The target is a DUF3509 domain-containing protein from Pseudomonadaceae, and the sequence used here may be just one domain of it.

Target sequence: MDGLHERLARLDPPVHHQLERRSDGLLIILIEPDHNARVSRLLKADDMREVEQVNLILLHAINELRRKGAQVPLDADTVLLTALPSGEVGAPG

The starting binder is an antibody Fv: VH: QVQLVQSGAEVKKPGASVKVSCKAFGYTFTEYNIHWVRQAPGQGLEWVGWISPKKGITWYAQKFQGRVTMTRDTSISTAYMELSRLRSDDTAVYYCARNDIENGKLAFDYWGQGTMVTVSS VL: DIQMTQSPSSVSASVGDRVTIACQASQSISDRLNWYQQRPGKAPQLLIYKASTLQSGVPSRFSGSGSGTDFTLTINSLQPEDFATYYCQQDDKMPFTFGGGTKLEIK

A model of the two together, with the target as the first chain:
Amino acid sequence: MDGLHERLARLDPPVHHQLERRSDGLLIILIEPDHNARVSRLLKADDMREVEQVNLILLHAINELRRKGAQVPLDADTVLLTALPSGEVGAPG
Amino acid sequence: QVQLVQSGAEVKKPGASVKVSCKAFGYTFTEYNIHWVRQAPGQGLEWVGWISPKKGITWYAQKFQGRVTMTRDTSISTAYMELSRLRSDDTAVYYCARNDIENGKLAFDYWGQGTMVTVSS
Amino acid sequence: DIQMTQSPSSVSASVGDRVTIACQASQSISDRLNWYQQRPGKAPQLLIYKASTLQSGVPSRFSGSGSGTDFTLTINSLQPEDFATYYCQQDDKMPFTFGGGTKLEIK
């Protein structure tokens, strides 16, 4: 089982990610520096109950990043989770 | 500490070109993208475009497409903007500014002092 | 392109006053709104980014609020050095765009 942090890390290079724990959920930030592109998504508690909902939100975030001109790895769909996120989110902090 | 220092004022005739430089001090040049913003006398701010110093990737506002070229020389931490086929309504102060995209910050946290470009016949 | 509309275009106020400047985007930009101060003859300086986050070194009398399309900059206890023009700017979608500016005159 790969955590959300570990899956998103596979987008680098060139896509960086940041995870921010908030009272209303988990904020995901995707950054592609070479094309000055940034997107964010808030995962609410209800979203994190279903892997399919989390995967849909991540796919939409990646597609928006592409529409902003980002270079995204060809296999970005591999970022999709195979299981629900656990306490591994925000592992850096 | 962090400082962007621009080249001096320019006076040009219509049809000429101008190249403005922006030298970076006090930070790692390749970690920040450089934007160019202009301000006609008594007017507001107008975004021209940006360059990524690491790979030289550029994005130009459509109004300037075909007339603007942004380049850089990483060995001297300097960005350049060249505007060709100048006309009188290109008279403006041209600013360079940086954003910290590596940390997801797209705001322009440091600006150069500006370069006055005057286009007159 | 996303149009940014500032109001008022100018305002006169006294030292110690509270001033509020409004900025409206033509479509939602979530929290992707920045505020700059430009003193006469000087380059702009970043005051606030992400709608409400104060830039390092900016006095706490400055604050920002809003999300979506409607944003405000508030200056509490106006000081003489706050005489300047203020610009909002969106960084959600390229081309990045600025509001028309609000000139603050101290009386």

The site centers on the target's P33–D34–H35 loop and the strand that follows, which carries N36 and R38. Strand residues H16 and I31 and helical K68 extend the surface. The heavy chain (HC) covers the loop, while the light chain (LC) lies toward R38 and K68.

Antibody residues are marked HC or LC and numbered sequentially along each chain; unmarked residues belong to the target. All structures and effects on binding come from computational prediction, so they are plausible estimates rather than measurements.

## Variant 1: LC K93R

LC K93R is expected to give a weaker binder than the start, which remains the incumbent. LC K93, in CDR-L3, has no consistent target contact, and the arginine variant cannot be placed reliably on the target. The contacts do not explain why so conservative a substitution hurts.

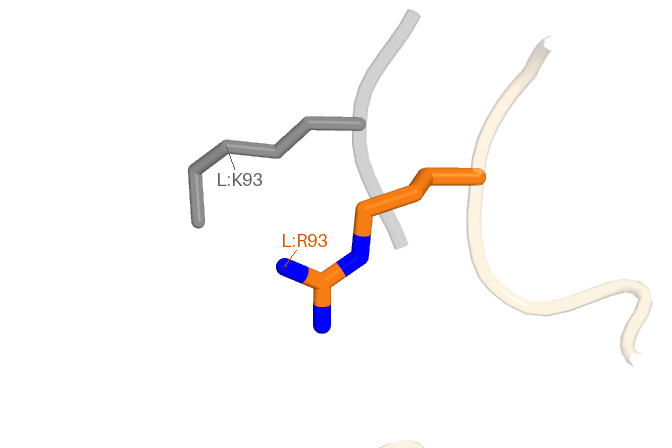
LC K93R, with no target residue near enough to draw; close-ups show the old side chain in gray, the new in orange and target residues in blue. The close-ups each come from a single predicted structure, whose polar contacts are dashed; the discussion ignores those that don't recur across predictions.

## Variant 2: LC R32D

With LC R32D, the antibody is expected to be a much stronger binder, and this variant becomes the incumbent. The CDR-L1 arginine rested against target R38, putting like charges together, whereas aspartate forms a salt bridge with it. LC D91 also gains a bridge to R38, although the positive LC K50 now lies nearby. Turning repulsion into attraction probably accounts for the gain.

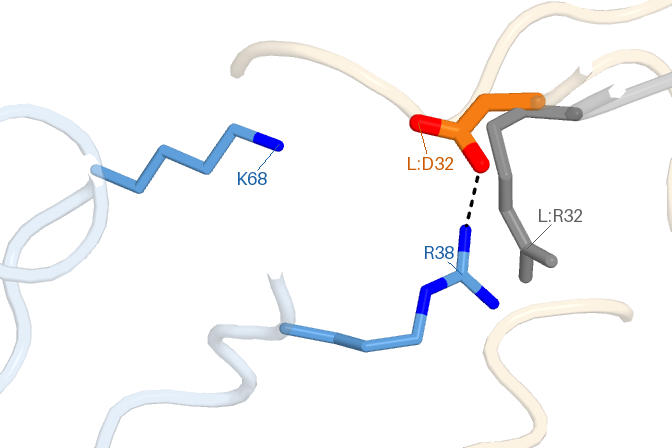
LC R32D with target R38 and K68.

## Variant 3: HC S52K

A much weaker binder is expected from HC S52K. This CDR-H2 serine sits against target D34, and lysine keeps that contact while adding a salt bridge. However, HC I57 loses its contact with target H35, and the light chain's contacts shift. The long side chain may disturb the fit by more than a new charge pair can repay.

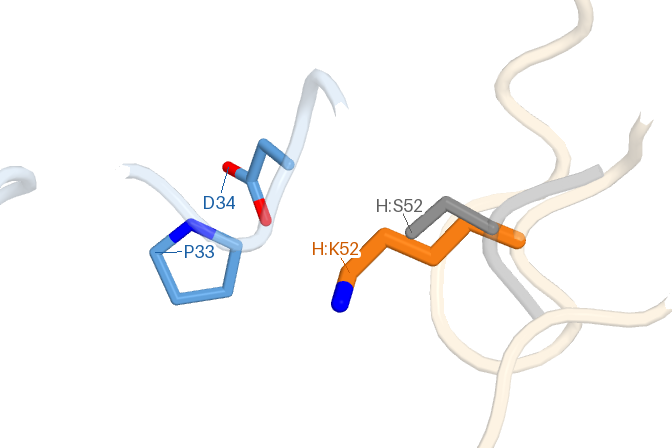
HC S52K beside target P33 and D34.

## Variant 4: HC N33P

The HC N33P variant is expected to be a far weaker binder. In CDR-H1, HC N33 hydrogen-bonds to the backbone of target P33 and to N36, against which it also rests. The variant yields no trustworthy arrangement of the complex. Proline lacks the side-chain amide and restricts the backbone, and either could be responsible.

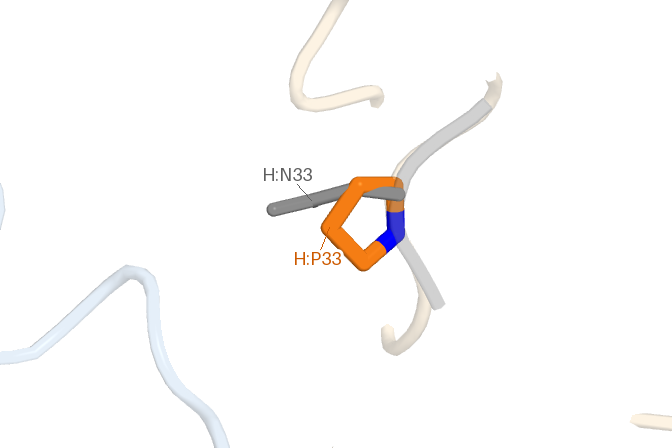
HC N33P, with the old binder overlaid on the new pose and no target residue near enough to draw.

## Variant 5: LC D92S

LC D92S is expected to leave binding about unchanged, so the incumbent stays. The CDR-L3 aspartate makes a salt bridge and a backbone hydrogen bond with target K68, but also lies near the negative E64. Serine only grazes K68. Losing an attraction and a repulsion together may roughly cancel out.

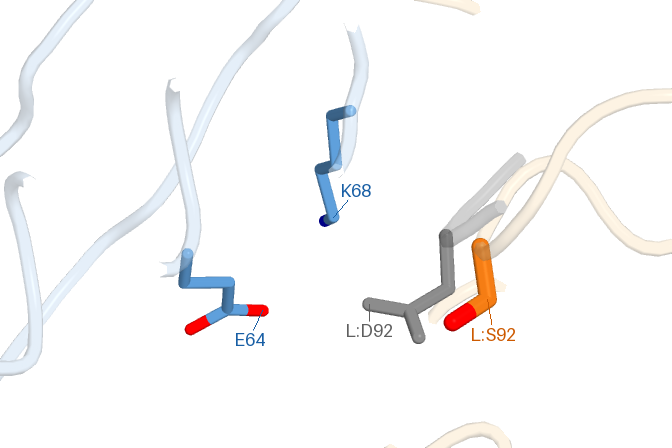
LC D92S with target E64 and K68.

## Variant 6: HC N99L

HC N99L is expected to make a much weaker binder. The CDR-H3 asparagine hydrogen-bonds to target N36, and with leucine the binding geometry becomes uncertain. Leucine is similar in size but has no polar side-chain atoms, which suggests that the hydrogen bond matters.

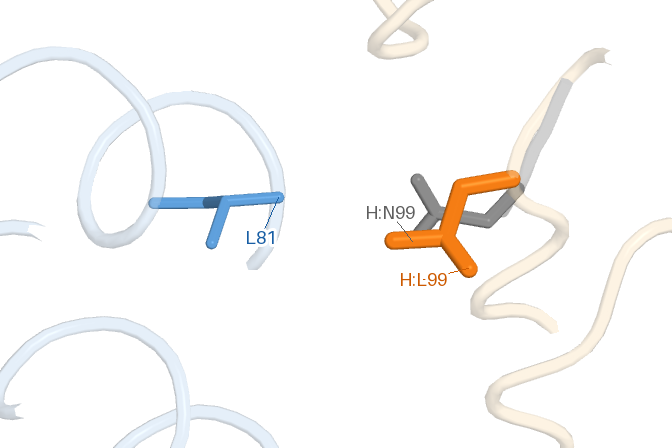
HC N99L, with the old binder overlaid on the new pose and target L81 drawn.

## Variant 7: HC I101V

A comparable binder is expected from HC I101V, and the substitution is not kept. Isoleucine at this CDR-H3 position lies against target I31, P33 and N36. The shorter valine loses I31 but holds the other contacts, which appear to be sufficient.

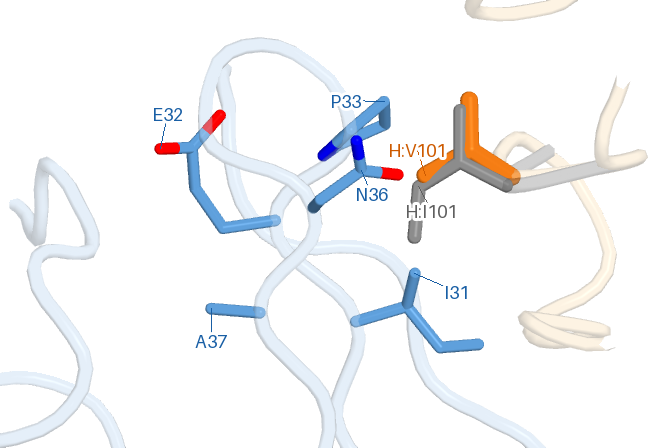
HC I101V among target I31, E32, P33, N36 and A37.

## Variant 8: HC N33S

With HC N33S, the antibody is expected to be a far weaker binder. Serine loses the hydrogen bonds to target N36 and the P33 backbone, and hardly reaches N36 at all. Contacts from HC S52, HC I57 and HC I101 also drop away, while the light chain gains some. Together with the proline result, this suggests a need for asparagine's particular reach and bonding geometry.

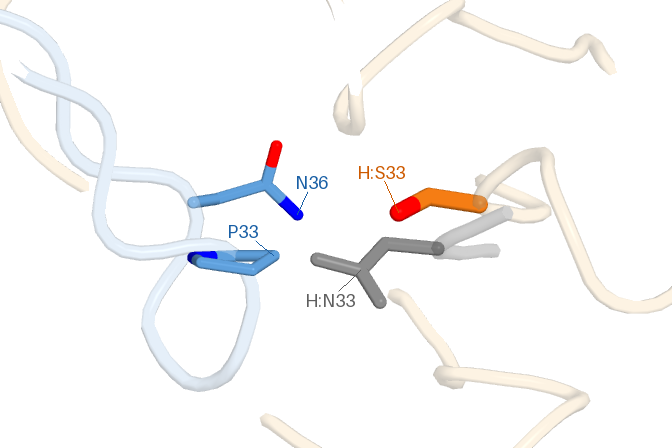
HC N33S beside target P33 and N36.

## Variant 9: HC K54R

The HC K54R variant is expected to be a stronger binder and becomes the incumbent, retaining LC R32D. The CDR-H2 lysine only brushes target D34, whereas arginine forms a salt bridge with it. Since the charge is unchanged, the benefit probably comes from arginine's longer reach and a broad guanidinium group well suited to a carboxylate.

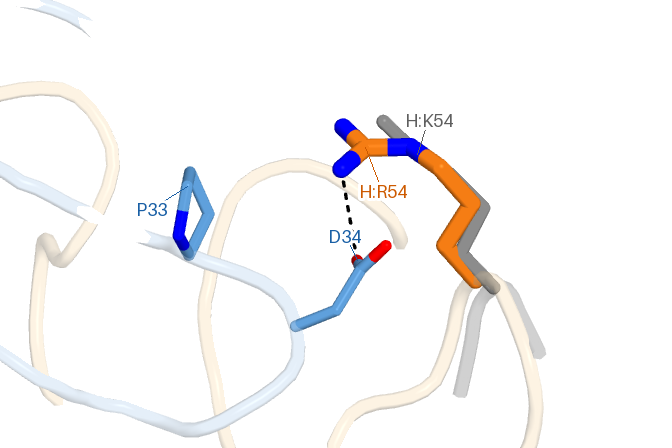
HC K54R with target P33 and D34.

## Variant 10: HC I101S

HC I101S is expected to give a weaker binder than the new incumbent. Serine still touches target P33 but gives up I31 and N36, and the CDR-H2 contacts around D34 rearrange. Valine lost I31 without evident cost, so the likelier problem is the missing N36 contact or the reduced nonpolar surface.

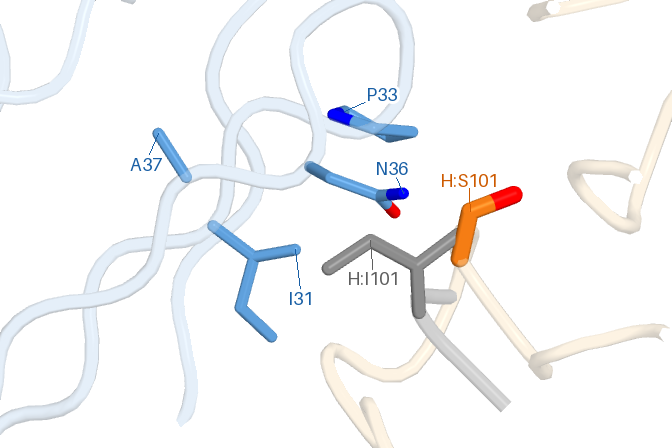
HC I101S among target I31, P33, N36 and A37.

## Variant 11: LC D31S

An essentially equivalent binder is expected with LC D31S, and the incumbent is retained. Neither residue at this CDR-L1 position engages the target consistently. LC K50 no longer sits close to the like-charged target R38, but that brings no evident benefit.

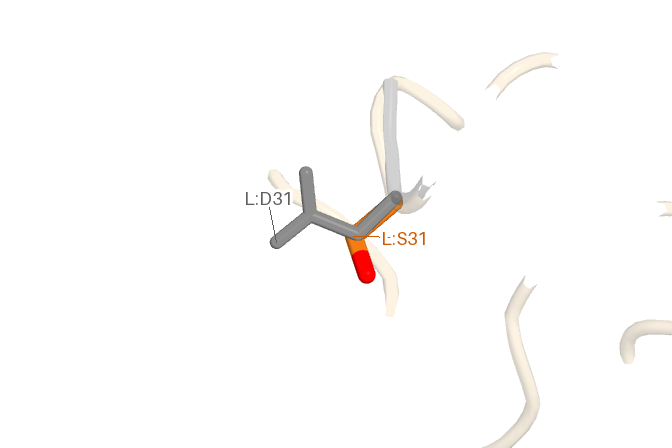
LC D31S, with no target residue near enough to draw.

## Variant 12: HC L106F

HC L106F is expected to produce a much weaker binder. The CDR-H3 leucine lies against target N36 and R38, and phenylalanine reaches A37 as well. Meanwhile, HC I101 loses contact with target I31 and N36, and HC E102 with target P33. The larger ring seems to gain its contact by displacing the rest of its own loop.

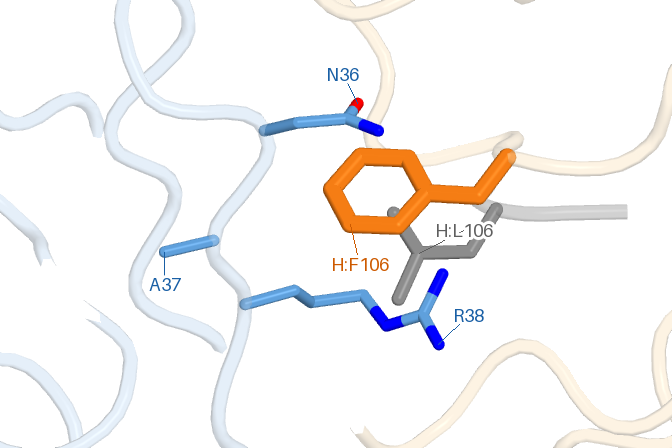
HC L106F against target N36, A37 and R38.

## Variant 13: HC S52G

The HC S52G variant is expected to be a far weaker binder. The side chain that met target D34 is gone, and the complex is too uncertain for new contacts to be read. Glycine may leave a gap or loosen CDR-H2. With lysine also unfavorable, the position appears to need a small side chain.

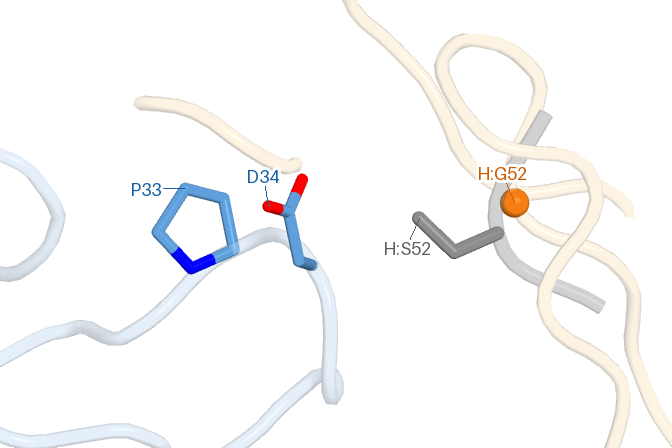
HC S52G beside target P33 and D34.

## Variant 14: HC E102W

A weaker binder is expected from HC E102W. The CDR-H3 glutamate hydrogen-bonds to target H16 and touches P33. Tryptophan rests against both and adds a backbone hydrogen bond to Q18, but loses the bond to H16. That polar pairing may be worth more than the added surface.

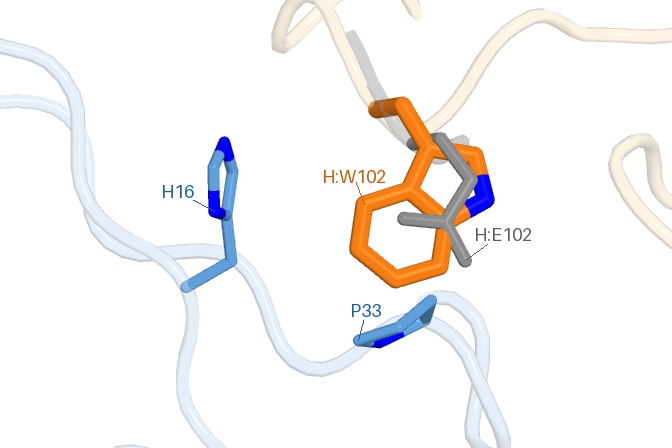
HC E102W with target H16 and P33.

## Variant 15: HC L106I

With HC L106I, the antibody is expected to be a weaker binder. Isoleucine keeps leucine's contact with target R38 but loses N36. It has the same volume and branches nearer the backbone, so this result and the phenylalanine one both point to a requirement for shape beyond simple hydrophobicity.

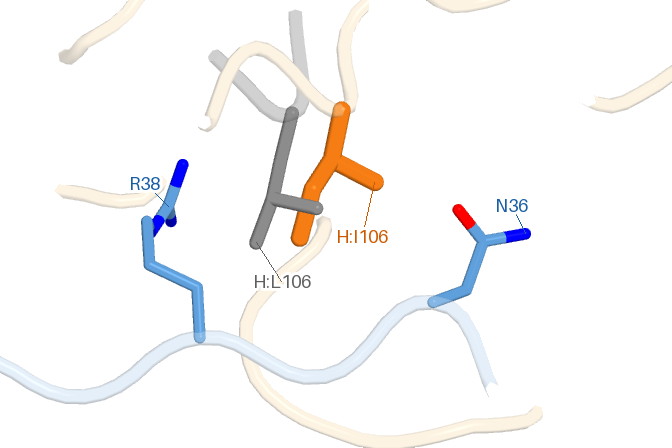
HC L106I with target N36 and R38.

## Variant 16: LC M94S

LC M94S is expected to yield a stronger binder and is carried into the incumbent. The CDR-L3 methionine lies against target N36, whereas serine makes no lasting contact. LC F96 now meets N36 instead, and HC K55 loses its close packing with D34 while keeping the salt bridge. Removing bulk may let the aromatic ring settle against the target.

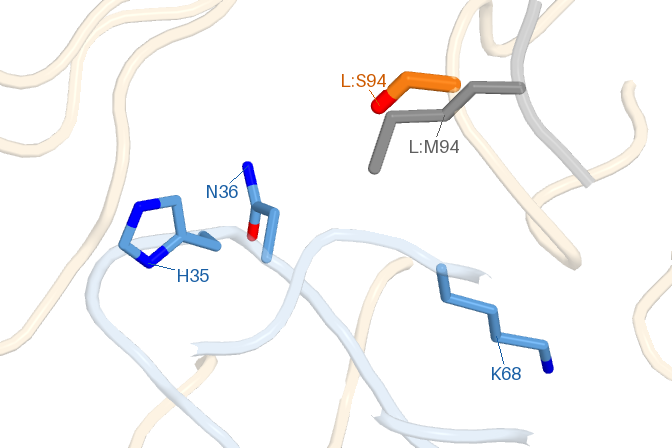
LC M94S with target H35, N36 and K68.

## Variant 17: HC N99L

Applied to the current incumbent, HC N99L is again expected to give a much weaker binder. Here leucine touches target N36 but cannot replace the hydrogen bond. HC I101 loses its N36 contact, HC E102 loses its bond to H16, and contacts around D34 reshuffle. The same outcome in both backgrounds supports a need for a polar partner here.

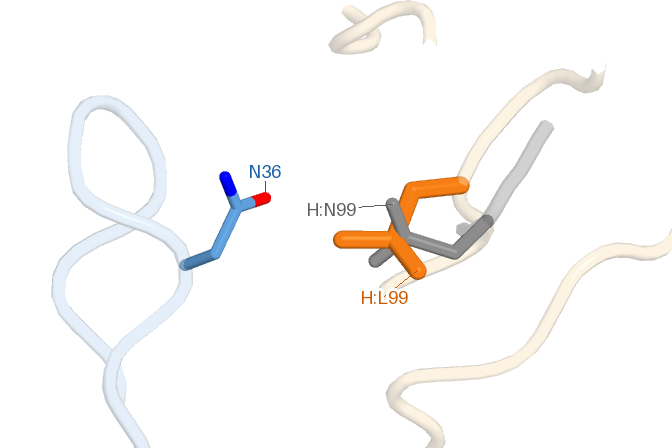
HC N99L beside target N36.

## The resulting design

The best design combines LC R32D/HC K54R/LC M94S: VH: QVQLVQSGAEVKKPGASVKVSCKAFGYTFTEYNIHWVRQAPGQGLEWVGWISPRKGITWYAQKFQGRVTMTRDTSISTAYMELSRLRSDDTAVYYCARNDIENGKLAFDYWGQGTMVTVSS VL: DIQMTQSPSSVSASVGDRVTIACQASQSISDDLNWYQQRPGKAPQLLIYKASTLQSGVPSRFSGSGSGTDFTLTINSLQPEDFATYYCQQDDKSPFTFGGGTKLEIK

It is expected to be a much stronger binder than the start, and its interface is predicted with confidence.

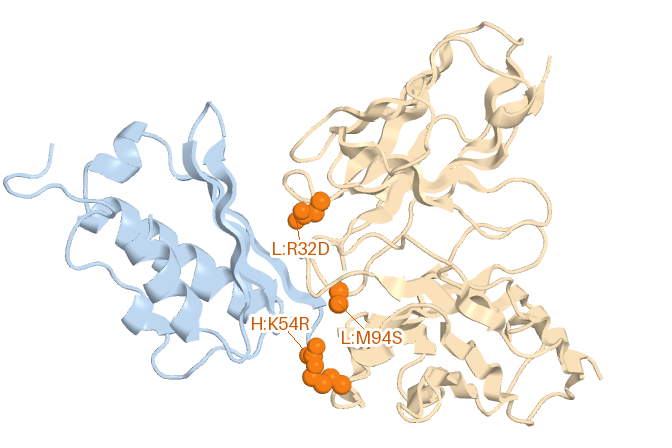
The whole final complex, with the target in pale blue, the binder in pale orange and side chains that differ from the start as orange spheres.

The predictions favor a binder that surrounds target N36 with hydrogen-bonding partners, notably the asparagines HC N33 and HC N99. HC H35 and HC W50 also meet N36, though neither is varied here. On either side, they favor complementary charge: aspartate at LC 32 for target R38, and arginine at HC 54 for target D34.

Around this core, the preferred side chains are serine at HC 52, isoleucine or valine at HC 101, glutamate at HC 102 and leucine at HC 106. Serine is preferred to methionine at LC 94 and lysine to arginine at LC 93, while LC 31 and LC 92 tolerate serine.

The predictions argue against a positive charge at LC 32, against replacing the asparagines that hold N36, and against extra bulk at HC 52, HC 102 or HC 106, even when the larger side chain adds a contact of its own.